Designing a minibinder against the UPF0342 protein BR63_02195

The target was BR63_02195, a UPF0342 protein from Clostridia. Its binding site lay mostly along helices, where hydrophobic side chains sat among charged ones. Every structure and binding outcome described here was predicted by computation, and none was measured in an assay.

The target sequence was: MVYDKAHELAKALRFSPEYRQFKEAKEKISRNPESQKILEDFHKKQLEIQTMQMLGKEIPPEKMREYEKMSEILNYHPSVREFLQAEYKIAQMFADIQKILAEALDLELPKNE

The starting binder, 72 residues long, was: SNEVEKEMIEKLKELIKEIIEKIAEARKKKEEAKDDDGEAEEIEKEIRRLLRILRKLQQMLRFYIFLYDLDQ

In silico complex, binder last:
Amino acid sequence: MVYDKAHELAKALRFSPEYRQFKEAKEKISRNPESQKILEDFHKKQLEIQTMQMLGKEIPPEKMREYEKMSEILNYHPSVREFLQAEYKIAQMFADIQKILAEALDLELPKNE
Amino acid sequence: SNEVEKEMIEKLKELIKEIIEKIAEARKKKEEAKDDDGEAEEIEKEIRRLLRILRKLQQMLRFYIFLYDLDQ
């Protein structure tokens, strides 16, 4: 019974609109080296800034300006924006599933901030 | 086709290694300062913050590994 439900969940994830949207956006990016570069640069900058914020450091105005420029560039690259939106939705589903399992088993999860 | 997830996994592993090293260094400094309660407490606050960051990075790593496996 448990493994039957696990297979049902995996199938639901594989055929979800969220995962389908993610795969479609990923395919568009794979065909465009400029989009790949922009996504790489955005992921790198986003991770750098998130790490600084977690450490309680002030973000240098120069880095904040770079991030703002990248965010504006996304307005002109809808395939990258669509990928990031789809990635975020799947990340939310993954976190929600982890939370459901943890609550059912009386386990603690790291706080999301 | 999985290069995005693979690249994020590599970057997250490097950051996790850096945070683990910072935690180890902070614990050493706390041991050196244990006769100074004010300094030791400030270092302990830093250690707690670094541990929260580590947990977040590990959760992100699990997510990208999950995406990588799902896309297989």

The binder laid two helices across the site. The first ran past the target's Lys26, His43 and Leu47, while the second stretched from the target's Met54 and Leu55, over Phe94, to Tyr19. Each mutant was made from the best design so far, and its mutations were kept only if the prediction improved.

Following Glu5Asp and Phe63Leu, the first mutant was predicted to bind less tightly than the starting design. The binder's Glu5 had formed a salt bridge with target Lys26, and Phe63, on the second helix, had rested against target Glu87, Ile90, Ala91 and Phe94. The mutant could not be placed reliably on the target. A shorter acid or the loss of the ring might have been responsible, but the two effects could not be separated.

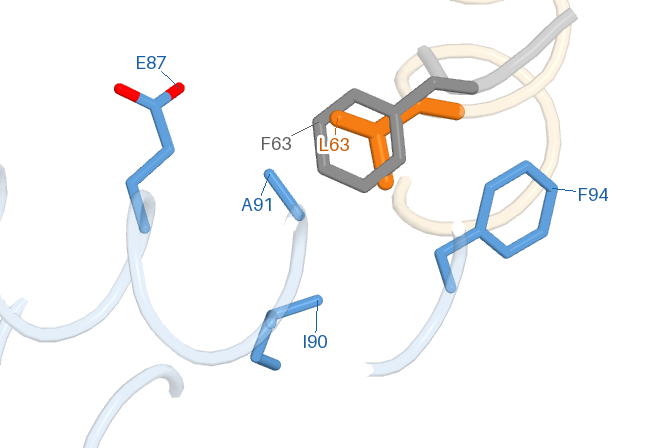
Binder Phe63Leu beside target Glu87, Ile90, Ala91 and Phe94, with the old side chain gray, the new one orange and the target's residues blue. Dashes in these pictures mark polar contacts in a single prediction; the text goes by what most predictions agree on, which may be fewer bonds.

The mutant carrying Arg55Lys and Tyr64Phe was modelled as a poorer binder. On the binder's second helix, Arg55 had leaned on target Pro110, and Tyr64 had hydrogen-bonded to target Glu87. Phenylalanine lacks the hydroxyl needed for that bond, which offered a plausible explanation, although paired mutations and an uncertain binding pose left it unproven.

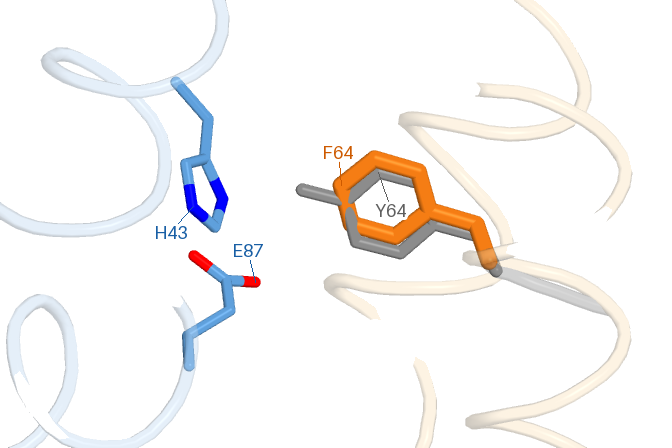
Binder Tyr64Phe with target His43 and Glu87.

For Leu50Lys, Arg55Phe and Phe63Val together, binding was expected to be weaker than at the start. The binder's Leu50 had only grazed target Leu55, and Arg55 had met target Pro110. A small, branched valine probably could not cover the surface that Phe63 had occupied, but no dependable pose emerged to show which mutation mattered.

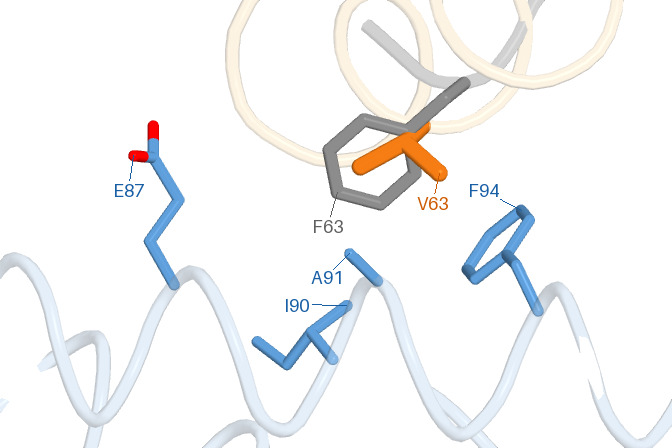
Binder Phe63Val with target Glu87, Ile90, Ala91 and Phe94.

After Phe66Ser alone, the binder was predicted to hold the target less tightly. Phe66, late in its second helix, had packed against target Leu13 and Phe94, and with serine the binder's position became uncertain. This greasy patch seemed to need more than a small polar side chain could offer.

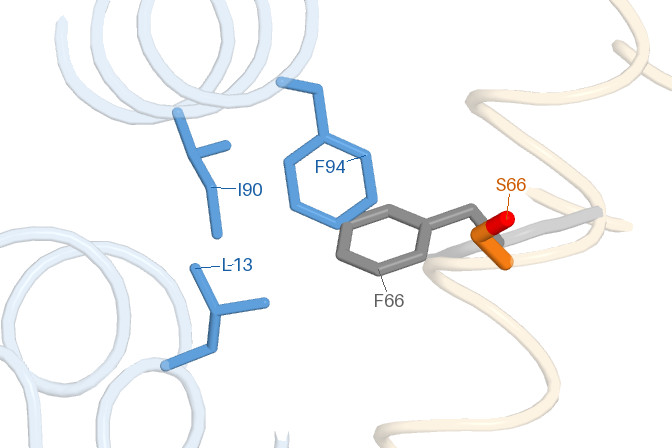
Binder Phe66Ser with target Leu13, Ile90 and Phe94.

The Lys56Leu mutant behaved in the calculations much like the starting design. Both side chains lay against target Met54, suggesting that lysine's hydrocarbon stem served there and its charge was dispensable. The binder's Gln72 also gained a backbone hydrogen bond to target Arg14, without evident benefit, and the mutation was not kept.

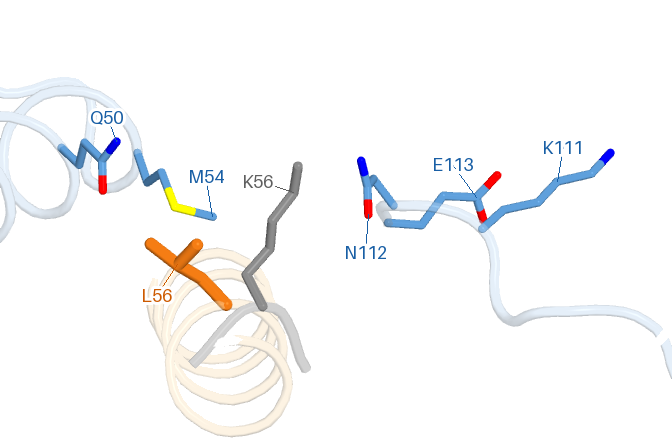
Binder Lys56Leu with target Gln50, Met54, Lys111, Asn112 and Glu113.

With Leu57Phe, expected binding was on par with the starting design's. This second-helix leucine had just brushed target Leu47, and the larger ring still only skimmed Leu47 and Thr51. The binder's Met8 picked up packing against target Leu47, but the added bulk apparently bought little.

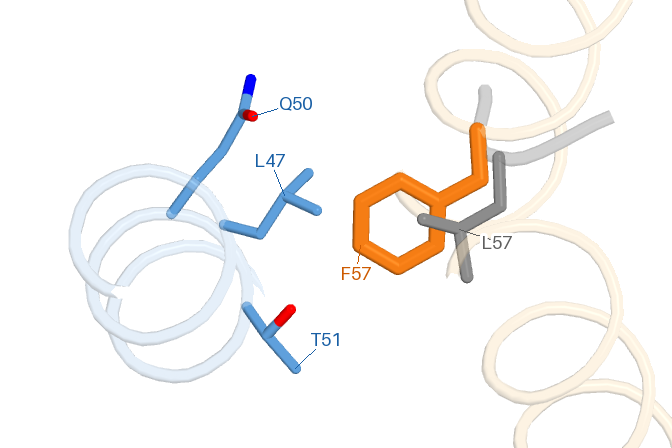
Binder Leu57Phe with target Leu47, Gln50 and Thr51.

Following Glu7Ala and Phe63His, the binder was predicted to bind far less tightly. Its Glu7, on the first helix, had touched the similarly charged target Glu40, so alanine might have relieved repulsion while giving up packing. Histidine, meanwhile, put a more polar ring where Phe63 had met a largely hydrophobic surface. That made it a reasonable suspect, though the mutant had no trustworthy pose and neither mutation was tested alone.

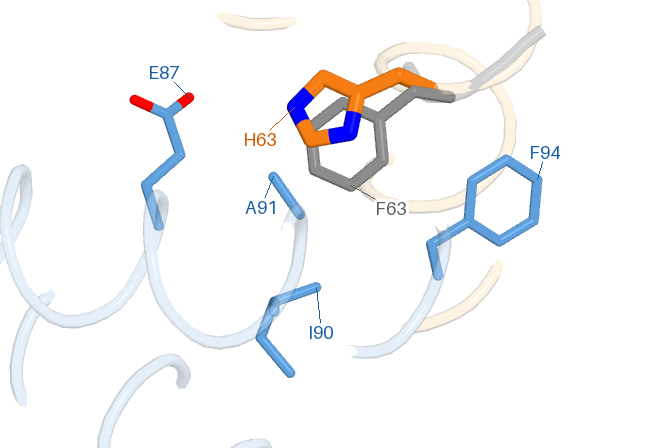
Binder Phe63His with target Glu87, Ile90, Ala91 and Phe94.

Leu50Met gave a binder computed to be about equivalent to the starting design. The faint contact between binder Leu50 and target Leu55 gave way to no consistent contact at all, and binder Leu70 stopped packing against target Arg14. Position 50 appeared to contribute little to the interface.

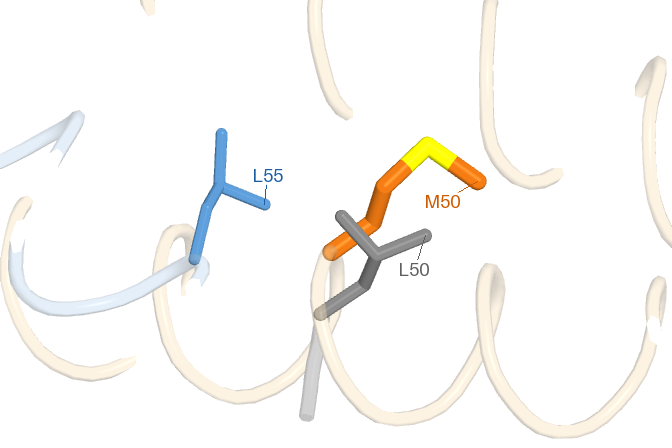
Binder Leu50Met with target Leu55.

For Met8Tyr, the expectation was weaker binding. Met8, on the binder's first helix, had nestled against target His43. A broad, rigid ring may not have fitted where flexible methionine did, although the modelled complex was too uncertain to show a clash.

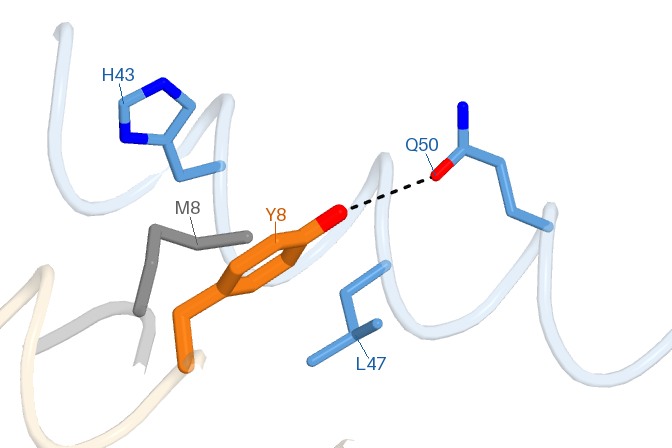
Binder Met8Tyr with target His43, Leu47 and Gln50.

After Val4Leu, Phe66Ile and Asp71Tyr, predicted binding fell sharply. The binder's Val4 had touched target Leu39 and Phe83, and Phe66 had covered target Leu13 and Phe94. Its Asp71 had hydrogen-bonded to target Tyr19 and formed salt bridges with Lys23 and Lys26. Removing that charge while reshaping hydrophobic contacts may have been too much at once. No convincing pose remained, and no single mutation could be blamed.

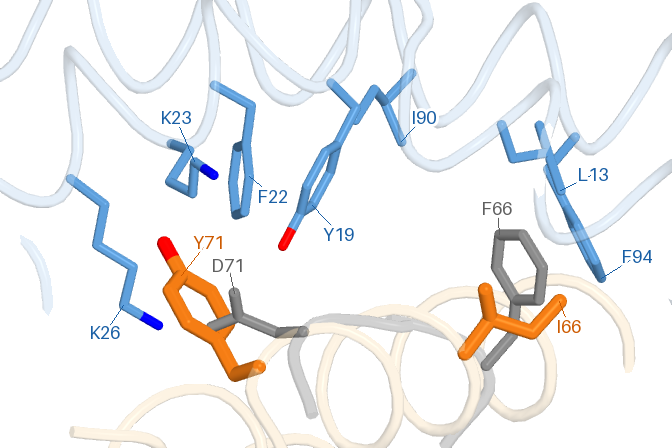
Binder Asp71Tyr and Phe66Ile with target Leu13, Tyr19, Lys23, Lys26 and Phe94.

The mutant with Val4Ile and Leu67Ile was modelled as roughly the equal of the starting design, which remained the best so far. Binder Ile4 still met target Leu39 and Phe83, and binder Ile67 still met target Phe22 and Ile90. Both patches seemed to accept a similar aliphatic side chain.

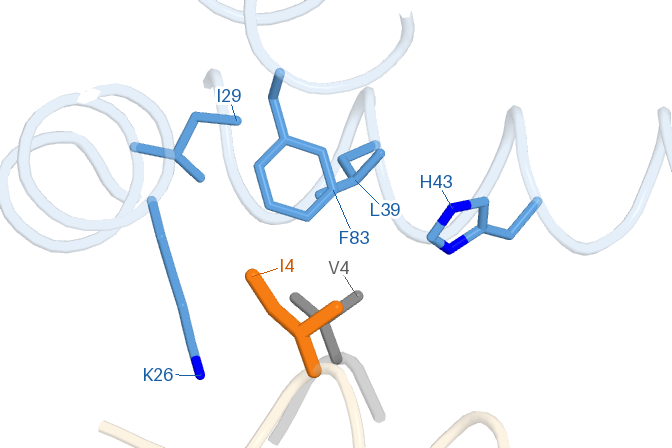
Binder Val4Ile with target Lys26, Ile29, Leu39, His43 and Phe83.

For Lys56Thr with Asp71Glu, binding was expected to be stronger, and this mutant became the best design so far. Binder Thr56 kept the contact with target Met54. At the end of the second helix, Glu71 retained the salt bridge to target Lys26, but traded the bridge to Lys23 and the hydrogen bond to Tyr19 for packing against Tyr19 and Phe22. Elsewhere, binder Arg52 formed a salt bridge with target Glu113, and binder Gln59 hydrogen-bonded to target Gln98. Glutamate's extra methylene may have suited the aromatic surface, but the credit belonged to the pair.

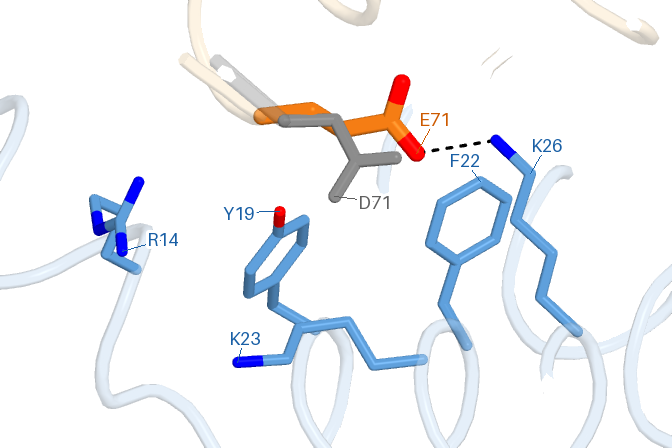
Binder Asp71Glu with target Arg14, Tyr19, Phe22, Lys23 and Lys26.

Following Ile53Thr, the binder was predicted to bind far more tightly, and the mutation was carried forward. Threonine sat on the second helix against target Met54 and Leu55, just as isoleucine had. Binder Leu57 now reached target Met54, while the salt bridge from binder Arg52 to target Glu113 disappeared. A smaller side chain may have let the helix settle closer, but these contacts did not fully explain so large a gain.

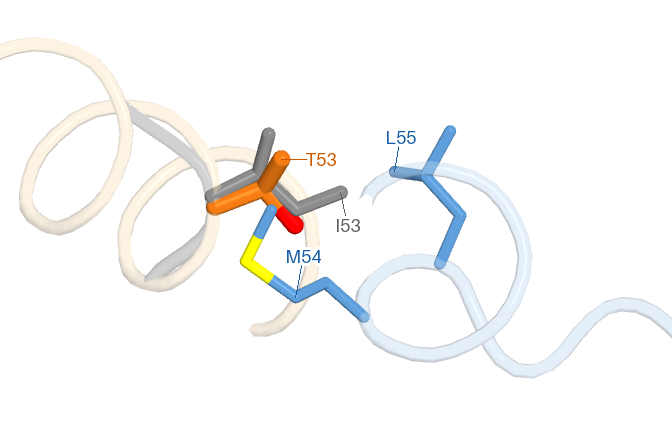
Binder Ile53Thr with target Met54 and Leu55.

The Met8Ala mutant was computed to be a weaker binder than the best design so far. Alanine scarcely reached target His43. The binder's Val4 and Tyr64 made new contacts with that histidine, and its Lys11 with target Leu47, yet these apparently did not compensate. Taken with the tyrosine result, this suggested that position 8 needed both reach and flexibility.

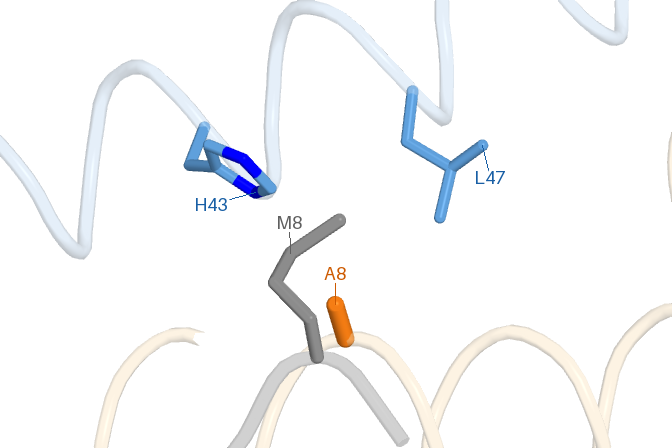
Binder Met8Ala with target His43 and Leu47.

With Phe63Met, expected binding was weaker than that of the best design so far. Methionine kept contact with target Ala91 and Phe94 but let go of Glu87 and Ile90. Binder Gln59 also lost its hydrogen bond to target Gln98, and binder Leu70 its packing against target Leu13 and Arg14. Here position 63 was changed alone, supporting the idea that its broad ring helped seat the surrounding helix.

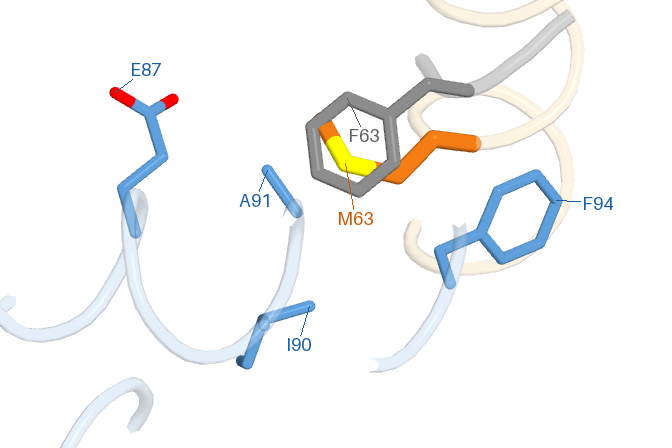
Binder Phe63Met with target Glu87, Ile90, Ala91 and Phe94.

After Asn2Ser, Lys11Arg and Leu15Thr, the binder was predicted to bind more tightly, and all three were kept. Binder position 2, in the opening loop, remained at the fringe of target Lys26. On the first helix, Arg11 formed a salt bridge with target Glu40 while still lying against the positively charged Lys44, and Thr15 only brushed target Leu47 and Thr51. Binder positions 15 and 60 both lost their packing against target Leu47, and binder Lys22 came near the like charge of target Lys57. The new salt bridge may have outweighed these apparent costs, though it was not tested separately.

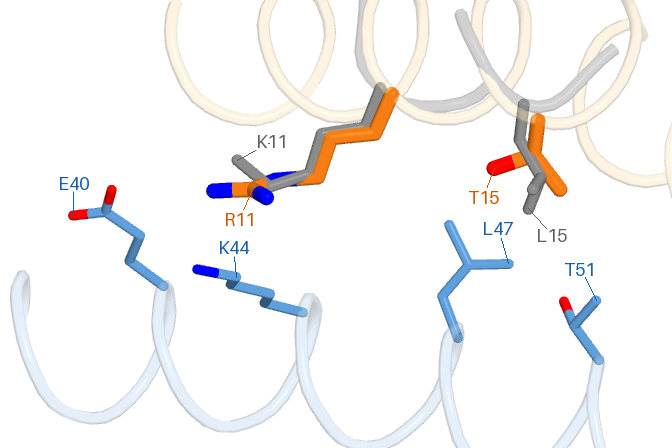
Binder Lys11Arg and Leu15Thr with target Glu40, Lys44, Leu47 and Thr51.

The mutant combining Leu12Thr and Thr15Leu was modelled as a poorer binder and was set aside. Binder Leu15 and Met60 regained their packing against target Leu47, but Thr12 hardly reached it, and binder Leu57 lost contact with target Met54. A leucine at position 15 apparently could not stand in for the one a turn earlier, although either mutation might have contributed.

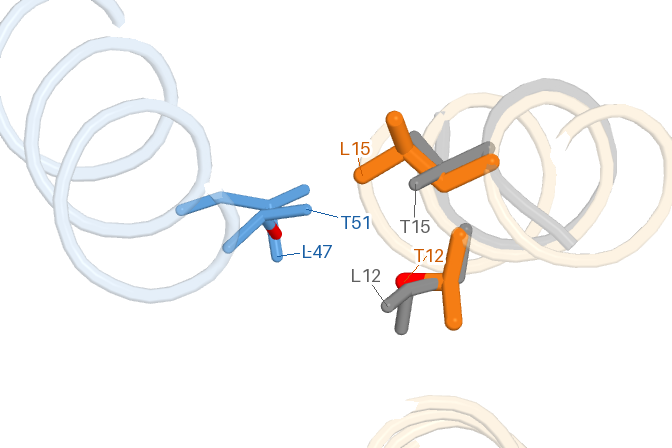
Binder Thr15Leu and Leu12Thr with target Leu47 and Thr51.

The best design overall therefore carried Asn2Ser, Lys11Arg, Leu15Thr, Ile53Thr, Lys56Thr and Asp71Glu, and was predicted to bind far better than the starting design. Its interface was modelled with confidence, and included a hydrogen bond from binder Thr53 to the backbone of target Met54, which an isoleucine side chain could not have made.

Its sequence was: SSEVEKEMIERLKETIKEIIEKIAEARKKKEEAKDDDGEAEEIEKEIRRLLRTLRTLQQMLRFYIFLYDLEQ

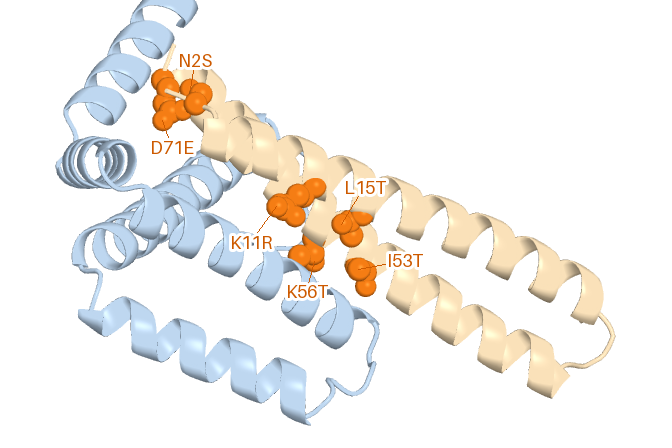
The whole final complex, with the target pale blue, the binder pale orange and the side chains that differ from the start as orange spheres.

So what did this target want from a binder? On the binder's second helix, the predictions favored phenylalanines at 63 and 66 over the hydrophobic surface around target Phe94, and a small, hydrogen-bonding threonine at 53 beside target Met54. On the first helix, they favored a flexible methionine at 8 against target His43. Single mutations supported each of these choices.

Combined mutations pointed more tentatively to the binder's Tyr64 facing target Glu87, Leu12 against target Leu47, Arg11 near target Glu40, and Glu71 reaching target Lys26 across Tyr19 and Phe22. Binder positions 4 and 67 tolerated a similar aliphatic residue, and 50, 56 and 57 allowed some latitude. The changes to avoid, by these predictions, were replacing the phenyl ring at 63, making 66 small and polar, and giving 8 either a tiny side chain or a bulky aromatic one.